The starting design was a nanobody modelled against spectinomycin 9-adenylyltransferase, an antibiotic resistance enzyme from Bacillales. It met a largely helical surface with all three CDR loops and part of its framework.

Target sequence: MNQQVILDNVTCLLKEELSDSVIGIYLHGSMAMGCYNPTQSDIDILVIIREKQPIDIYKKIARKLINIEDKMNLIKGFELSIVMEAFADKFIYPTPFEFHYSSFHKEKYRTDENYFCGGYEDPDLAAHFVITYNRGIVLFGEQIKDVIKPIDKRYYIESIKSDIEDALEGITDNPIYFVLNLSRVLLYLKESVISSKKEAGEWALNLVPTEYKGVIAKCLAKYNNEVEYLNLSKITLLNYATYMLKEIEEITIQE

Starting nanobody: EVQLVESGGGLVQAGGSLRLSCAASGFSVRLNDVDWYRQAPGKQRVVVASIIRKGITIYSNSVKGRFTISRDNAKNTVYLQMNSLKPEDTAVYYCAAYYETDLEPAEFYWGQGTQVTVSS

Structure prediction before any mutation:
């Protein structure tokens, strides 16, 4: 599947439905960083608009996103947030959003004409803004740095640490997610680098003790679709998580 | 294995209250998104309340202000407090979780449902 065709379709639908309200349509996440995996990765899009739109417009956008996902057989599909310009210019935590779409919401948007996820606040948008600012790609509209202002790094740190908060409870069910996200948090804390999960895992291979290199290498291989099965024991995963959480904690205390 | 077990349904007069429970096993309600759906006789199953990651709650317009979704992480249970019940709230209520792991595709998991009947 051609990534550019997907991006052209979603850009076109957003321009059509939001018209003159669109300030920018920005790609972020793994696709923007050059490591998109269709079986593992969402297509992450941040849309900045000038002013609030009628809810019916946002619902039309959801239906059109579903149509693209179905037509192109996208496995993970889109993760898309629409935020007013005021909150890209003057950051508020957690950040108000107009509309959110993801695979969790897909069937609800498809089957319930009254369903709508918007008009709430989302603490994850801090990380989305930081990732977009540092690694994003302009699909349409104004340049990222002219629209999104730098955010205090403490909000980003809080957001990425929350992603690994439950690593000990979750790593056996979600080994790739936690192994690579623990690496991503450690990389940022040590070197202030905004990275993909793949980039962080590759970095961590050169850092961790030999006993943990295999955990990371196996998770990277699965993340890259190089192996069909992930062969890691529960105890191995827990030991890795314990090690990495300790390293992260030590850096946090020293700062 | 993922399981969801609803309880707390029953017969109640209009204006009354019920509290539904969804006991989960095989995954953490703290780490995952959980919905309450309902299906009235002859109608499609529709979502009425959601508790999504980091505690954001979403309600359909028909129940907003009357229903409250919550969770107890220690009991691994999600609740739906239903107040000011109306006859149109009569339905089978289902708990559903969207559970994704690195090892298996994302899927919705459903409970068996619990009947709520609101008499006029």
């Amino acid at each position: 599947m051609n990534q550019q065709v997907i991006l052209d379709n979603v850009t076109c639908l957003l321009k059509e439905e939001l018209s003159d309200s669109v300030i920018g349509i920005y790609l972020h996440g793994s696709m923007a960083m050059g490591c998109y995996n269709p079986t593992q990765s969402d297509i992450d899009i941040l849309v900045i608009i000038r002013e609030k739109q009628p809810i019916d417009i946002y619902k039309k956008i959801a239906r059109k996103l579903i149509n693209i996902e179905d037509k192109m057989n996208l496995i993970k599909g889109f993760e898309l947030s629409i935020v007013m310009e005021a909150f890209a210019d003057k950051f508020i935590y957690p950040t108000p959003f107009e509309f959110h779409y993801s695979s969790f919401h897909k069937e609800k948007y498809r089957t319930d004409e009254n369903y709508f996820c918007g008009g709430y606040e989302d603490p994850d948008l801090a990380a989305h803004f930081v990732i977009t600012y540092n690694r994003g790609i302009v699909l349409f509209g104004e340049q990222i740095k002219d629209v999104i202002k730098p955010i205090d790094k403490r909000y980003y740190i809080e957001s990425i640490k929350s992603d690994i908060e439950d690593a000990l409870e979750g790593i056996t069910d979600n080994p790739i997610y936690f192994v690579l996200n623990l690496s991503r948090v450690l990389l940022y804390l040590k070197e202030s680098v905004i990275s993909s999960k793949k980039e962080a895992g590759e970095w961590a291979l050169n850092l961790v003790p030999t006993e943990y290199k295999g955990v990371i290498a196996k998770c990277l291989a699965k993340y890259n679709n190089e192996v069909e099965y992930l062969n890691l024991s529960k105890i191995t995963l827990l030991n890795y998580a314990t090690y990495m959480l300790k390293e992260i904690e030590e850096i946090t205390i020293q700062e | 294995e993922v399981q969801l077990v609803e309880s707390g349904g029953g017969l109640v007069q209009a204006g009354g209250s019920l509290r539904l429970s969804c006991a989960a096993s095989g995954f953490s309600v703290r780490l995952n998104d959980v919905d309450w759906y309902r299906q009235a006789p002859g109608k499609q199953r529709v979502v009425v309340a959601s508790i999504i990651r980091k505690g954001i709650t979403i309600y359909s317009n028909s129940v907003k202000g009357r229903f409250t979704i919550s969770r107890d992480n220690a009991k691994n249970t999600v609740y739906l407090q239903m107040n000011s019940l109306k006859p149109e709230d009569t339905a089978v209520y289902y708990c559903a979780a969207y559970y994704e792991t690195d090892l298996e595709p994302a899927e919705f998991y459903w409970g068996q449902g619990t009947q709520v009947t609101v008499s006029s």

Residues are numbered sequentially along each chain, without an antibody numbering scheme. Side chains from all three CDRs gathered around the target's Phe104. The nanobody's Arg30, Arg53 and Lys54 faced the target's acidic Asp166 and Asp124, while CDR3 reached along the target from Asp173 to Tyr177.

Every structure and outcome here reflects how a computer model saw the interface, and none was measured in a lab. Each round was built on, and compared with, the best design so far, called the baseline.

## Round 1: Tyr98Thr and Thr101Ile

Both substitutions fell in CDR3. Tyr98 lay against the target's Phe104 and hydrogen-bonded to its Ser103, while Thr101 touched target Asp173. The variant came out far behind in the prediction, with no reliable placement on the target. Losing the aromatic ring beside Phe104 may have hurt, though either change could have been responsible.

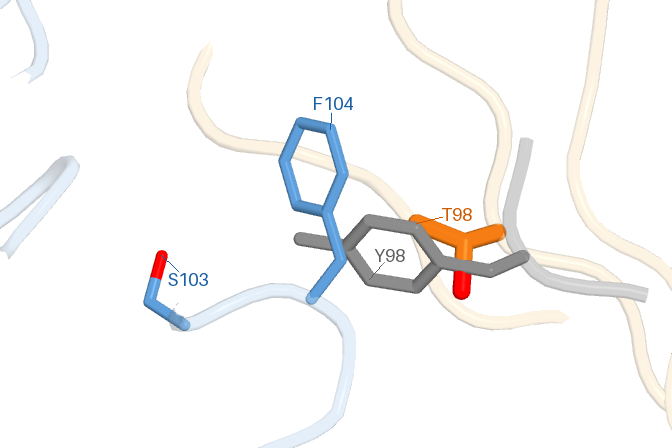
Tyr98Thr, with the old side chain in gray, the new one in orange, and the target's Ser103 and Phe104 in blue. The close-ups each come from a single predicted structure, whose polar contacts are dashed; the text counts only contacts that most of the models share.

## Round 2: Ile52Tyr and Lys54Ser

In CDR2, Ile52 rested on target Phe104, and Lys54 made a salt bridge to target Asp124 and a hydrogen bond to Ser162. Replacing them gave a much poorer predicted binder, whose position was uncertain. Tyrosine may have crowded Phe104, and serine had no charge to offer the aspartate.

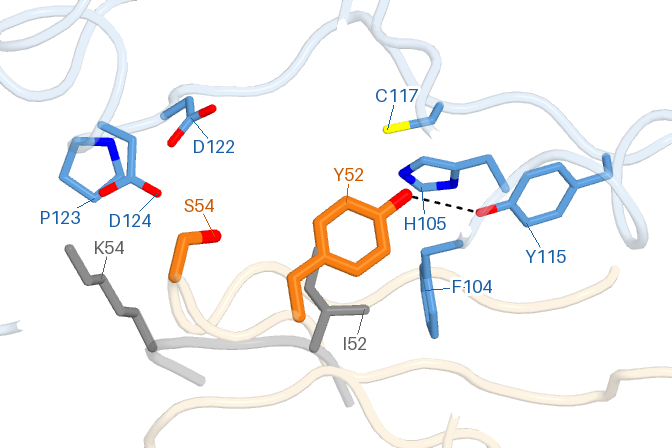
Ile52Tyr and Lys54Ser, with target residues including Phe104, Tyr115 and Asp124.

## Round 3: Arg30Lys and Asp102Leu

Arg30 in CDR1 paired with target Asp166. Asp102 in CDR3 nestled against the target from Asn174 to Tyr177, hydrogen-bonding to the backbone of Ile176 and Tyr177. This pair fell far behind in the prediction, and no dependable pose emerged. Those backbone groups lay at the start of a helix, where aspartate can cap exposed NH groups. Leucine cannot, which probably contributed.

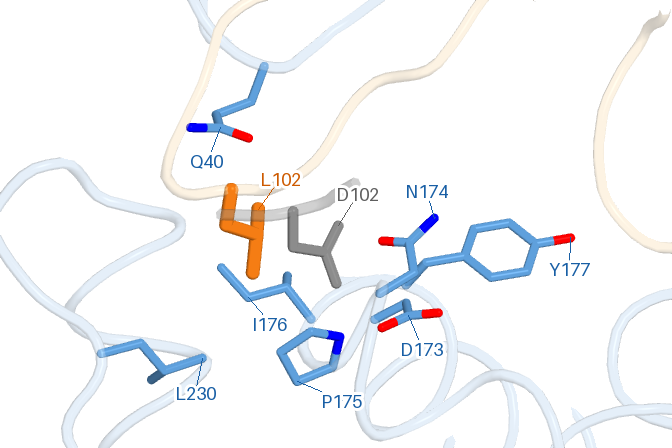
Asp102Leu beside the target's Asp173 to Tyr177.

## Round 4: Arg30His and Ser50Tyr

Arg30 held its salt bridge to target Asp166, whereas Ser50 in CDR2 only grazed target Lys108. Predicted binding was much poorer after the substitutions, and the complex was too uncertain to read. Histidine, usually neutral, may have weakened the charge pairing, and tyrosine may have been too bulky.

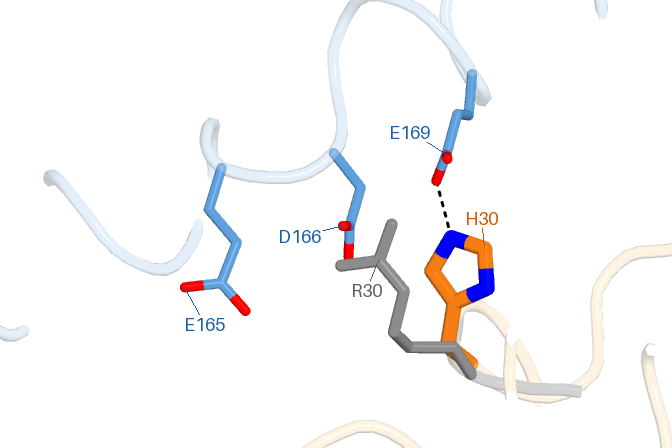
Arg30His near the target's Glu165, Asp166 and Glu169.

## Round 5: Leu31Phe and Asp102Ile

Leu31 in CDR1 leaned on target Asp166, and Asp102 capped the target helix. The prediction put this variant far behind, without settling on a binding mode. Isoleucine's side chain could not supply the capping hydrogen bonds, and the larger ring at position 31 might have added a cost.

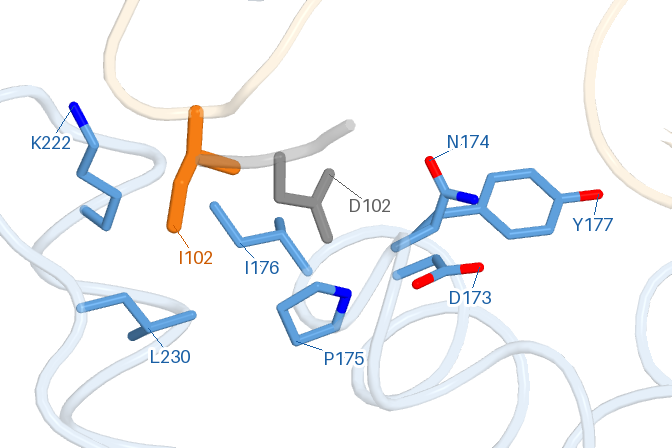
Asp102Ile with the target's Asp173 to Tyr177, Lys222 and Leu230.

## Round 6: Ile58Leu and Asp102Ala

Ile58 in CDR2 touched the target's Cys117 and Tyr120, while Asp102 held the target backbone at Ile176 and Tyr177. The result was a far poorer predicted binder that could not be placed with confidence. Alanine is unlikely to clash, so any harm at position 102 probably came from the missing carboxylate.

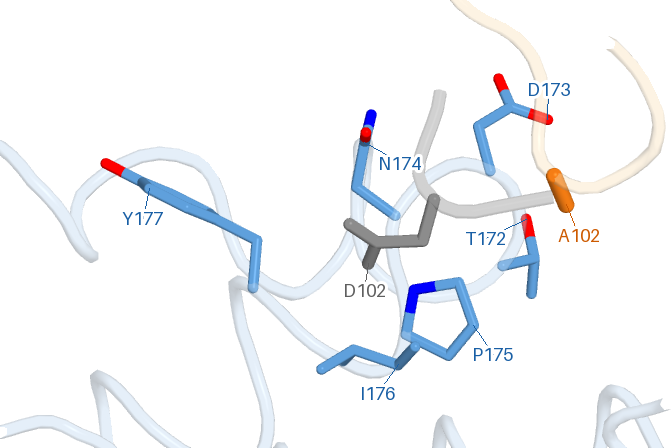
Asp102Ala, with the variant laid onto the earlier design's pose, beside the target's Thr172 to Tyr177.

## Round 7: Tyr98Phe and Asp102Phe

Phenylalanine replaced both Tyr98, which contacted target Ser103 and Phe104, and the helix-capping Asp102. The variant landed far behind in the prediction, leaving the starting design as the baseline. There was no trustworthy pose to inspect, but both changes removed hydrogen-bonding groups, a possible cause.

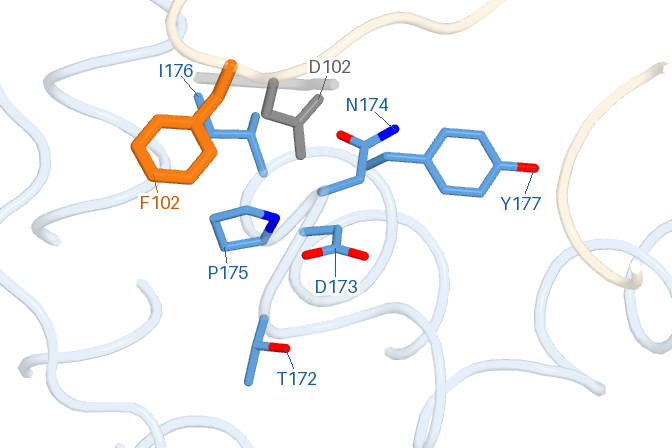
Asp102Phe alongside target residues Thr172 to Tyr177.

## Round 8: Asp33Pro and Tyr98Phe

Asp33 in CDR1 and Tyr98 both bordered target Phe104, with the tyrosine also bonding to Ser103. This variant came out far ahead in the prediction, and both substitutions entered the baseline.

Pro33 and Phe98 stayed against Phe104, and Phe98 still touched Ser103 without the hydrogen bond. Elsewhere, the nanobody's Ser28 gained a hydrogen bond to target Glu169, and its Asp102 added a backbone-to-backbone bond with target Asp173. Nonpolar neighbours plausibly suited Phe104 better than a charged aspartate did, and proline may have steadied CDR1.

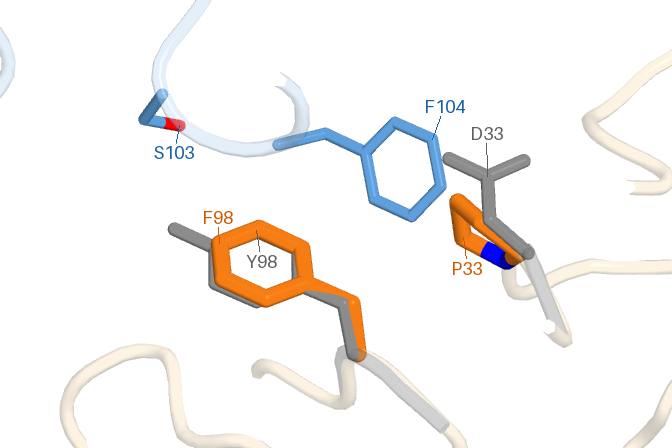
Asp33Pro and Tyr98Phe with the target's Ser103 and Phe104.

## Round 9: Arg53Lys and Phe98Leu

In the new baseline, Arg53 in CDR2 merely brushed target Asp124, and Phe98 covered target Ser103 and Phe104. Changing both made a poorer predicted binder. Lys53 found a salt bridge to target Asp163, but Leu98 kept only Phe104, and the nanobody's Phe108 lost contact with that ring. Thinner packing may have outweighed the new charge pair.

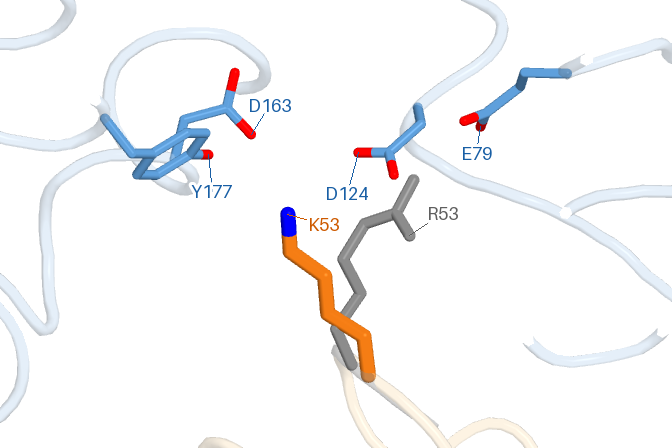
Arg53Lys among the target's Glu79, Asp124, Asp163 and Tyr177.

## Round 10: Leu31Pro and Asp102Ile

Leu31 sat against target Asp166, while Asp102 made hydrogen bonds along the target from Asp173 to Tyr177. The variant came out behind in the prediction. Pro31 made only glancing contacts, and Ile102 touched target Pro175 and Leu230 but lost the hydrogen bonds. The nanobody's Ser28 and Thr101 also let go of target Glu169 and Asp173. Nonpolar contact seemed an inadequate replacement for the cap.

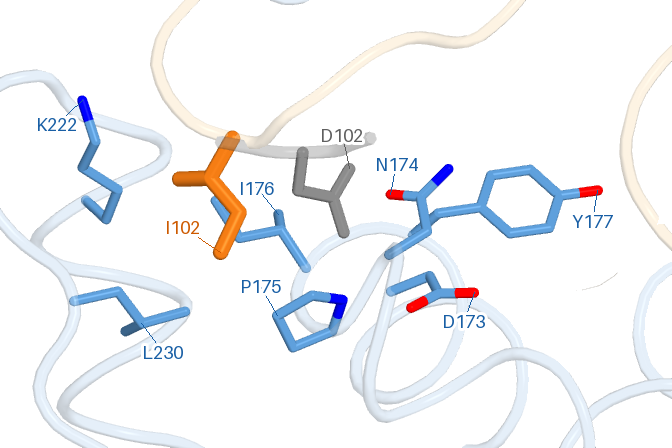
Asp102Ile with target residues including Pro175, Ile176 and Leu230.

## Round 11: Ser50Ala and Asp102Ser

Ser50 skimmed the target's Phe104 and Lys108, and Asp102 capped its helix. Shrinking both produced a much poorer predicted binder with no convincing pose. Serine can cap helices, but it may have been too short here, or the negative charge may have mattered.

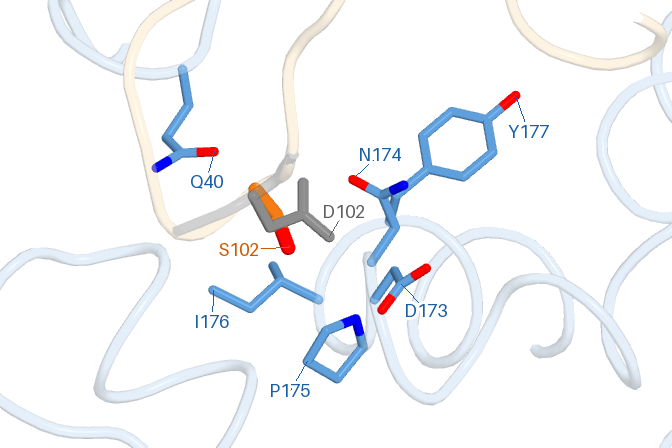
Asp102Ser near the target's Gln40 and Asp173 to Tyr177.

## Round 12: Arg53Thr and Asp102Tyr

Arg53 had only a faint contact with target Asp124, while Asp102 was bonded to the target backbone. In the prediction, the variant trailed far behind. Thr53 had no consistent partner, and Tyr102 lay on target Pro175 and Leu230. The nanobody's Tyr99 and Thr101 both lost target Asp173, suggesting that removing the cap loosened neighbouring parts of CDR3.

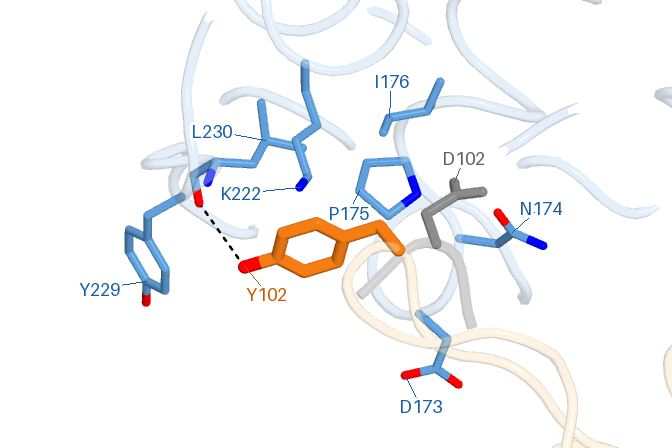
Asp102Tyr with target residues including Asp173, Pro175 and Leu230.

## Round 13: Leu31Val and Asp35Arg

In CDR1, Leu31 touched target Asp166, and Asp35 lay beside target Phe104 while forming a salt bridge with Lys108. The variant was a far poorer predicted binder, and its placement was unresolved. Arginine would have put a positive charge next to that lysine, making repulsion a likely contributor.

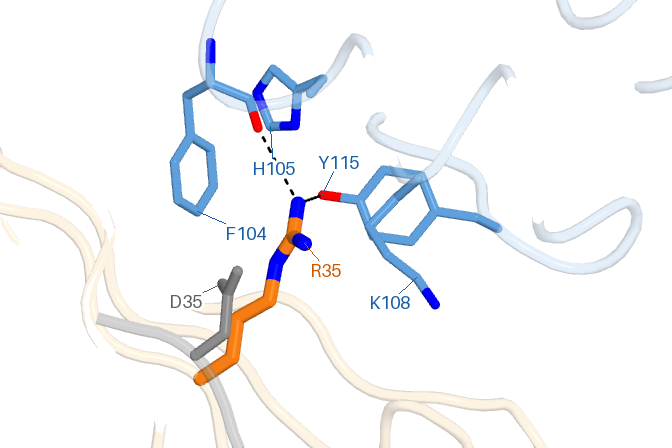
Asp35Arg with the target's Phe104, His105, Lys108 and Tyr115.

## Round 14: Phe98Tyr and Glu100Asp

Phe98 rested on target Ser103 and Phe104, and Glu100, also in CDR3, paired with target Lys76. The prediction came out about level, so the baseline was kept. Tyr98 still touched Phe104, and Asp100 preserved the salt bridge, amid scattered gains and losses elsewhere. This hinted that Pro33 mattered more than Phe98 in round 8, although the accompanying Glu100Asp prevented a clean comparison.

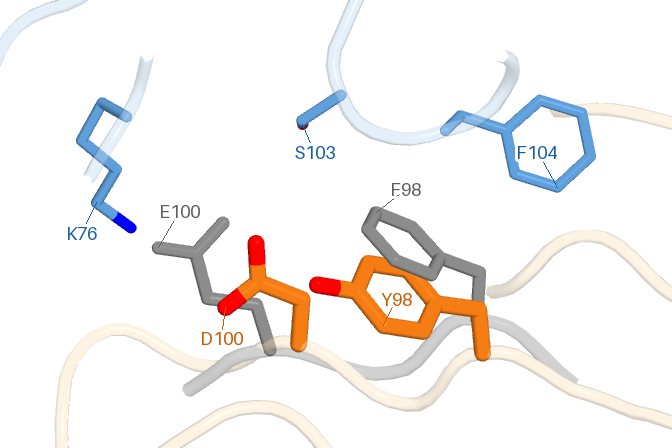
Phe98Tyr and Glu100Asp with the target's Lys76, Ser103 and Phe104.

## Round 15: Ile52Val and Phe98Arg

Ile52 and Phe98 both pressed on target Phe104. With these substitutions, the design fell behind in the prediction. Val52 kept its contact, but Arg98 hardly reached Ser103 or Phe104. The nanobody's Phe108 lost Phe104, and its Arg30 lost a salt bridge to target Glu165. As in round 9, a ring at position 98 appeared to help hold the cluster together.

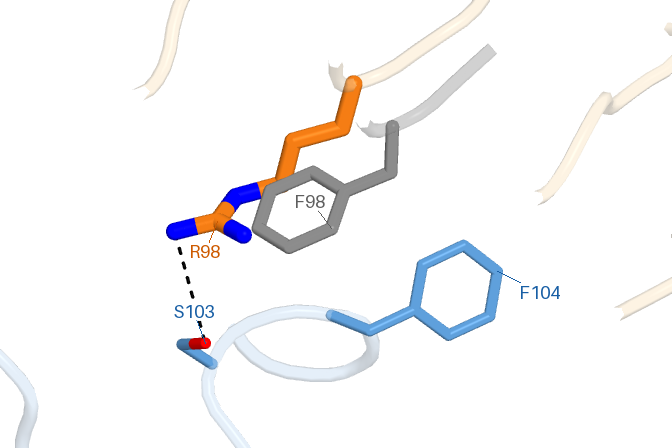
Phe98Arg beside the target's Ser103 and Phe104.

## Round 16: Arg30Lys and Ile58Ser

Arg30 formed salt bridges with target Glu165 and Asp166, and Ile58 lay against target Cys117 and Tyr120. The variant was a better predicted binder, and both substitutions were carried forward.

Lys30 paired with target Asp166 and Glu169, while Ser58 only grazed Tyr120. The nanobody's Arg53 gained a salt bridge to Asp166, and its framework residues Gln44 and Val46 engaged target Thr111 and Asp112, though its Ser28 lost Glu169. A small shift that improved charge pairing may have repaid the lost packing. Lysine's presence here also pointed to Asp102Leu as the likelier problem in round 3.

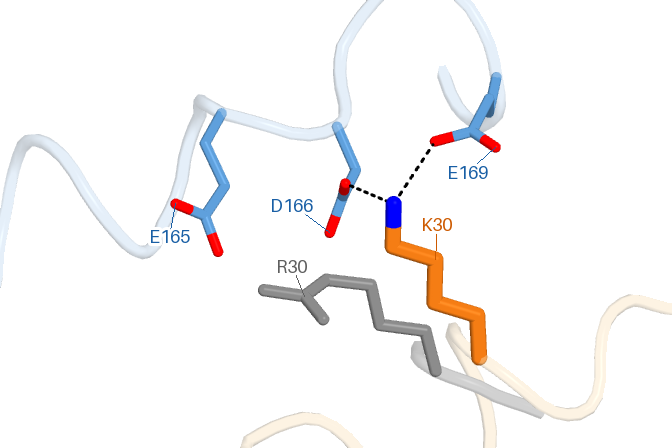
Arg30Lys with the target's Glu165, Asp166 and Glu169.

## Round 17: Ile52Thr and Phe98Tyr

Ile52 and Phe98 still flanked target Phe104, and each replacement brought a hydroxyl group. The variant came out far behind in the prediction. Thr52 scarcely met Phe104, Tyr98 had no stable target contact, and the nanobody's Asp35 also lost the ring, despite some new contacts elsewhere. Since Tyr98 was tolerated in round 14, the polar threonine, or the combination, was the likelier cause.

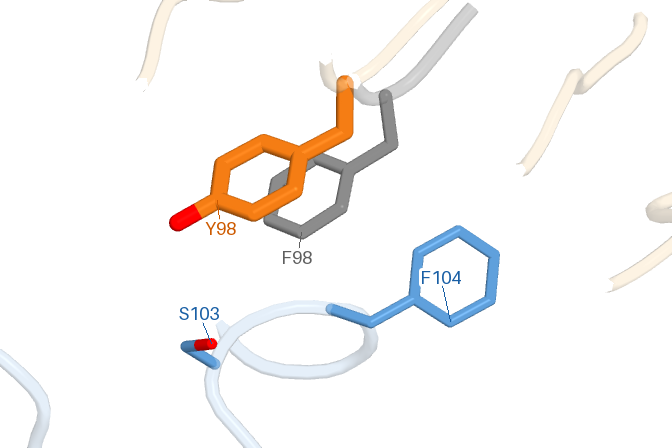
Phe98Tyr next to the target's Ser103 and Phe104.

## What this target wants from a binder

The best design came from round 16 and carried Arg30Lys, Asp33Pro, Ile58Ser and Tyr98Phe. It was a far better predicted binder than the start, with a confidently modelled interface.

Final nanobody: EVQLVESGGGLVQAGGSLRLSCAASGFSVKLNPVDWYRQAPGKQRVVVASIIRKGITSYSNSVKGRFTISRDNAKNTVYLQMNSLKPEDTAVYYCAAFYETDLEPAEFYWGQGTQVTVSS

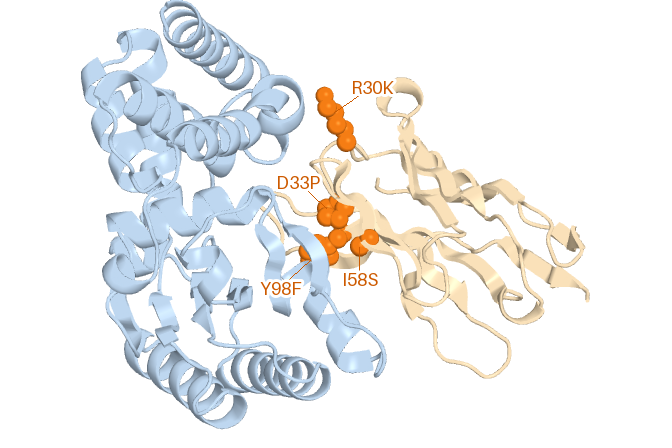
The final complex, with the target in pale blue, the nanobody in pale orange, and side chains that differ from the start as orange spheres.

The predictions favored a mostly nonpolar cluster around target Phe104, built from the binder's Pro33, Ile52, Phe108 and an aromatic ring at 98. They also favored aspartate at 102 to cap the target helix at Ile176 and Tyr177. Every variant that replaced it came out behind, although each carried a second substitution.

Around these anchors, the favored charges complemented the target's: positive residues at binder positions 30, 53 and 54 for Asp124, Asp163, Asp166 and Glu169, and acidic ones at 35 and 100 for Lys108 and Lys76. Position 58 did not appear to need a large side chain. The predictions argued against trading the helix cap for hydrophobic bulk, reversing the charge at 35, dropping the ring at 98, or making position 52 polar.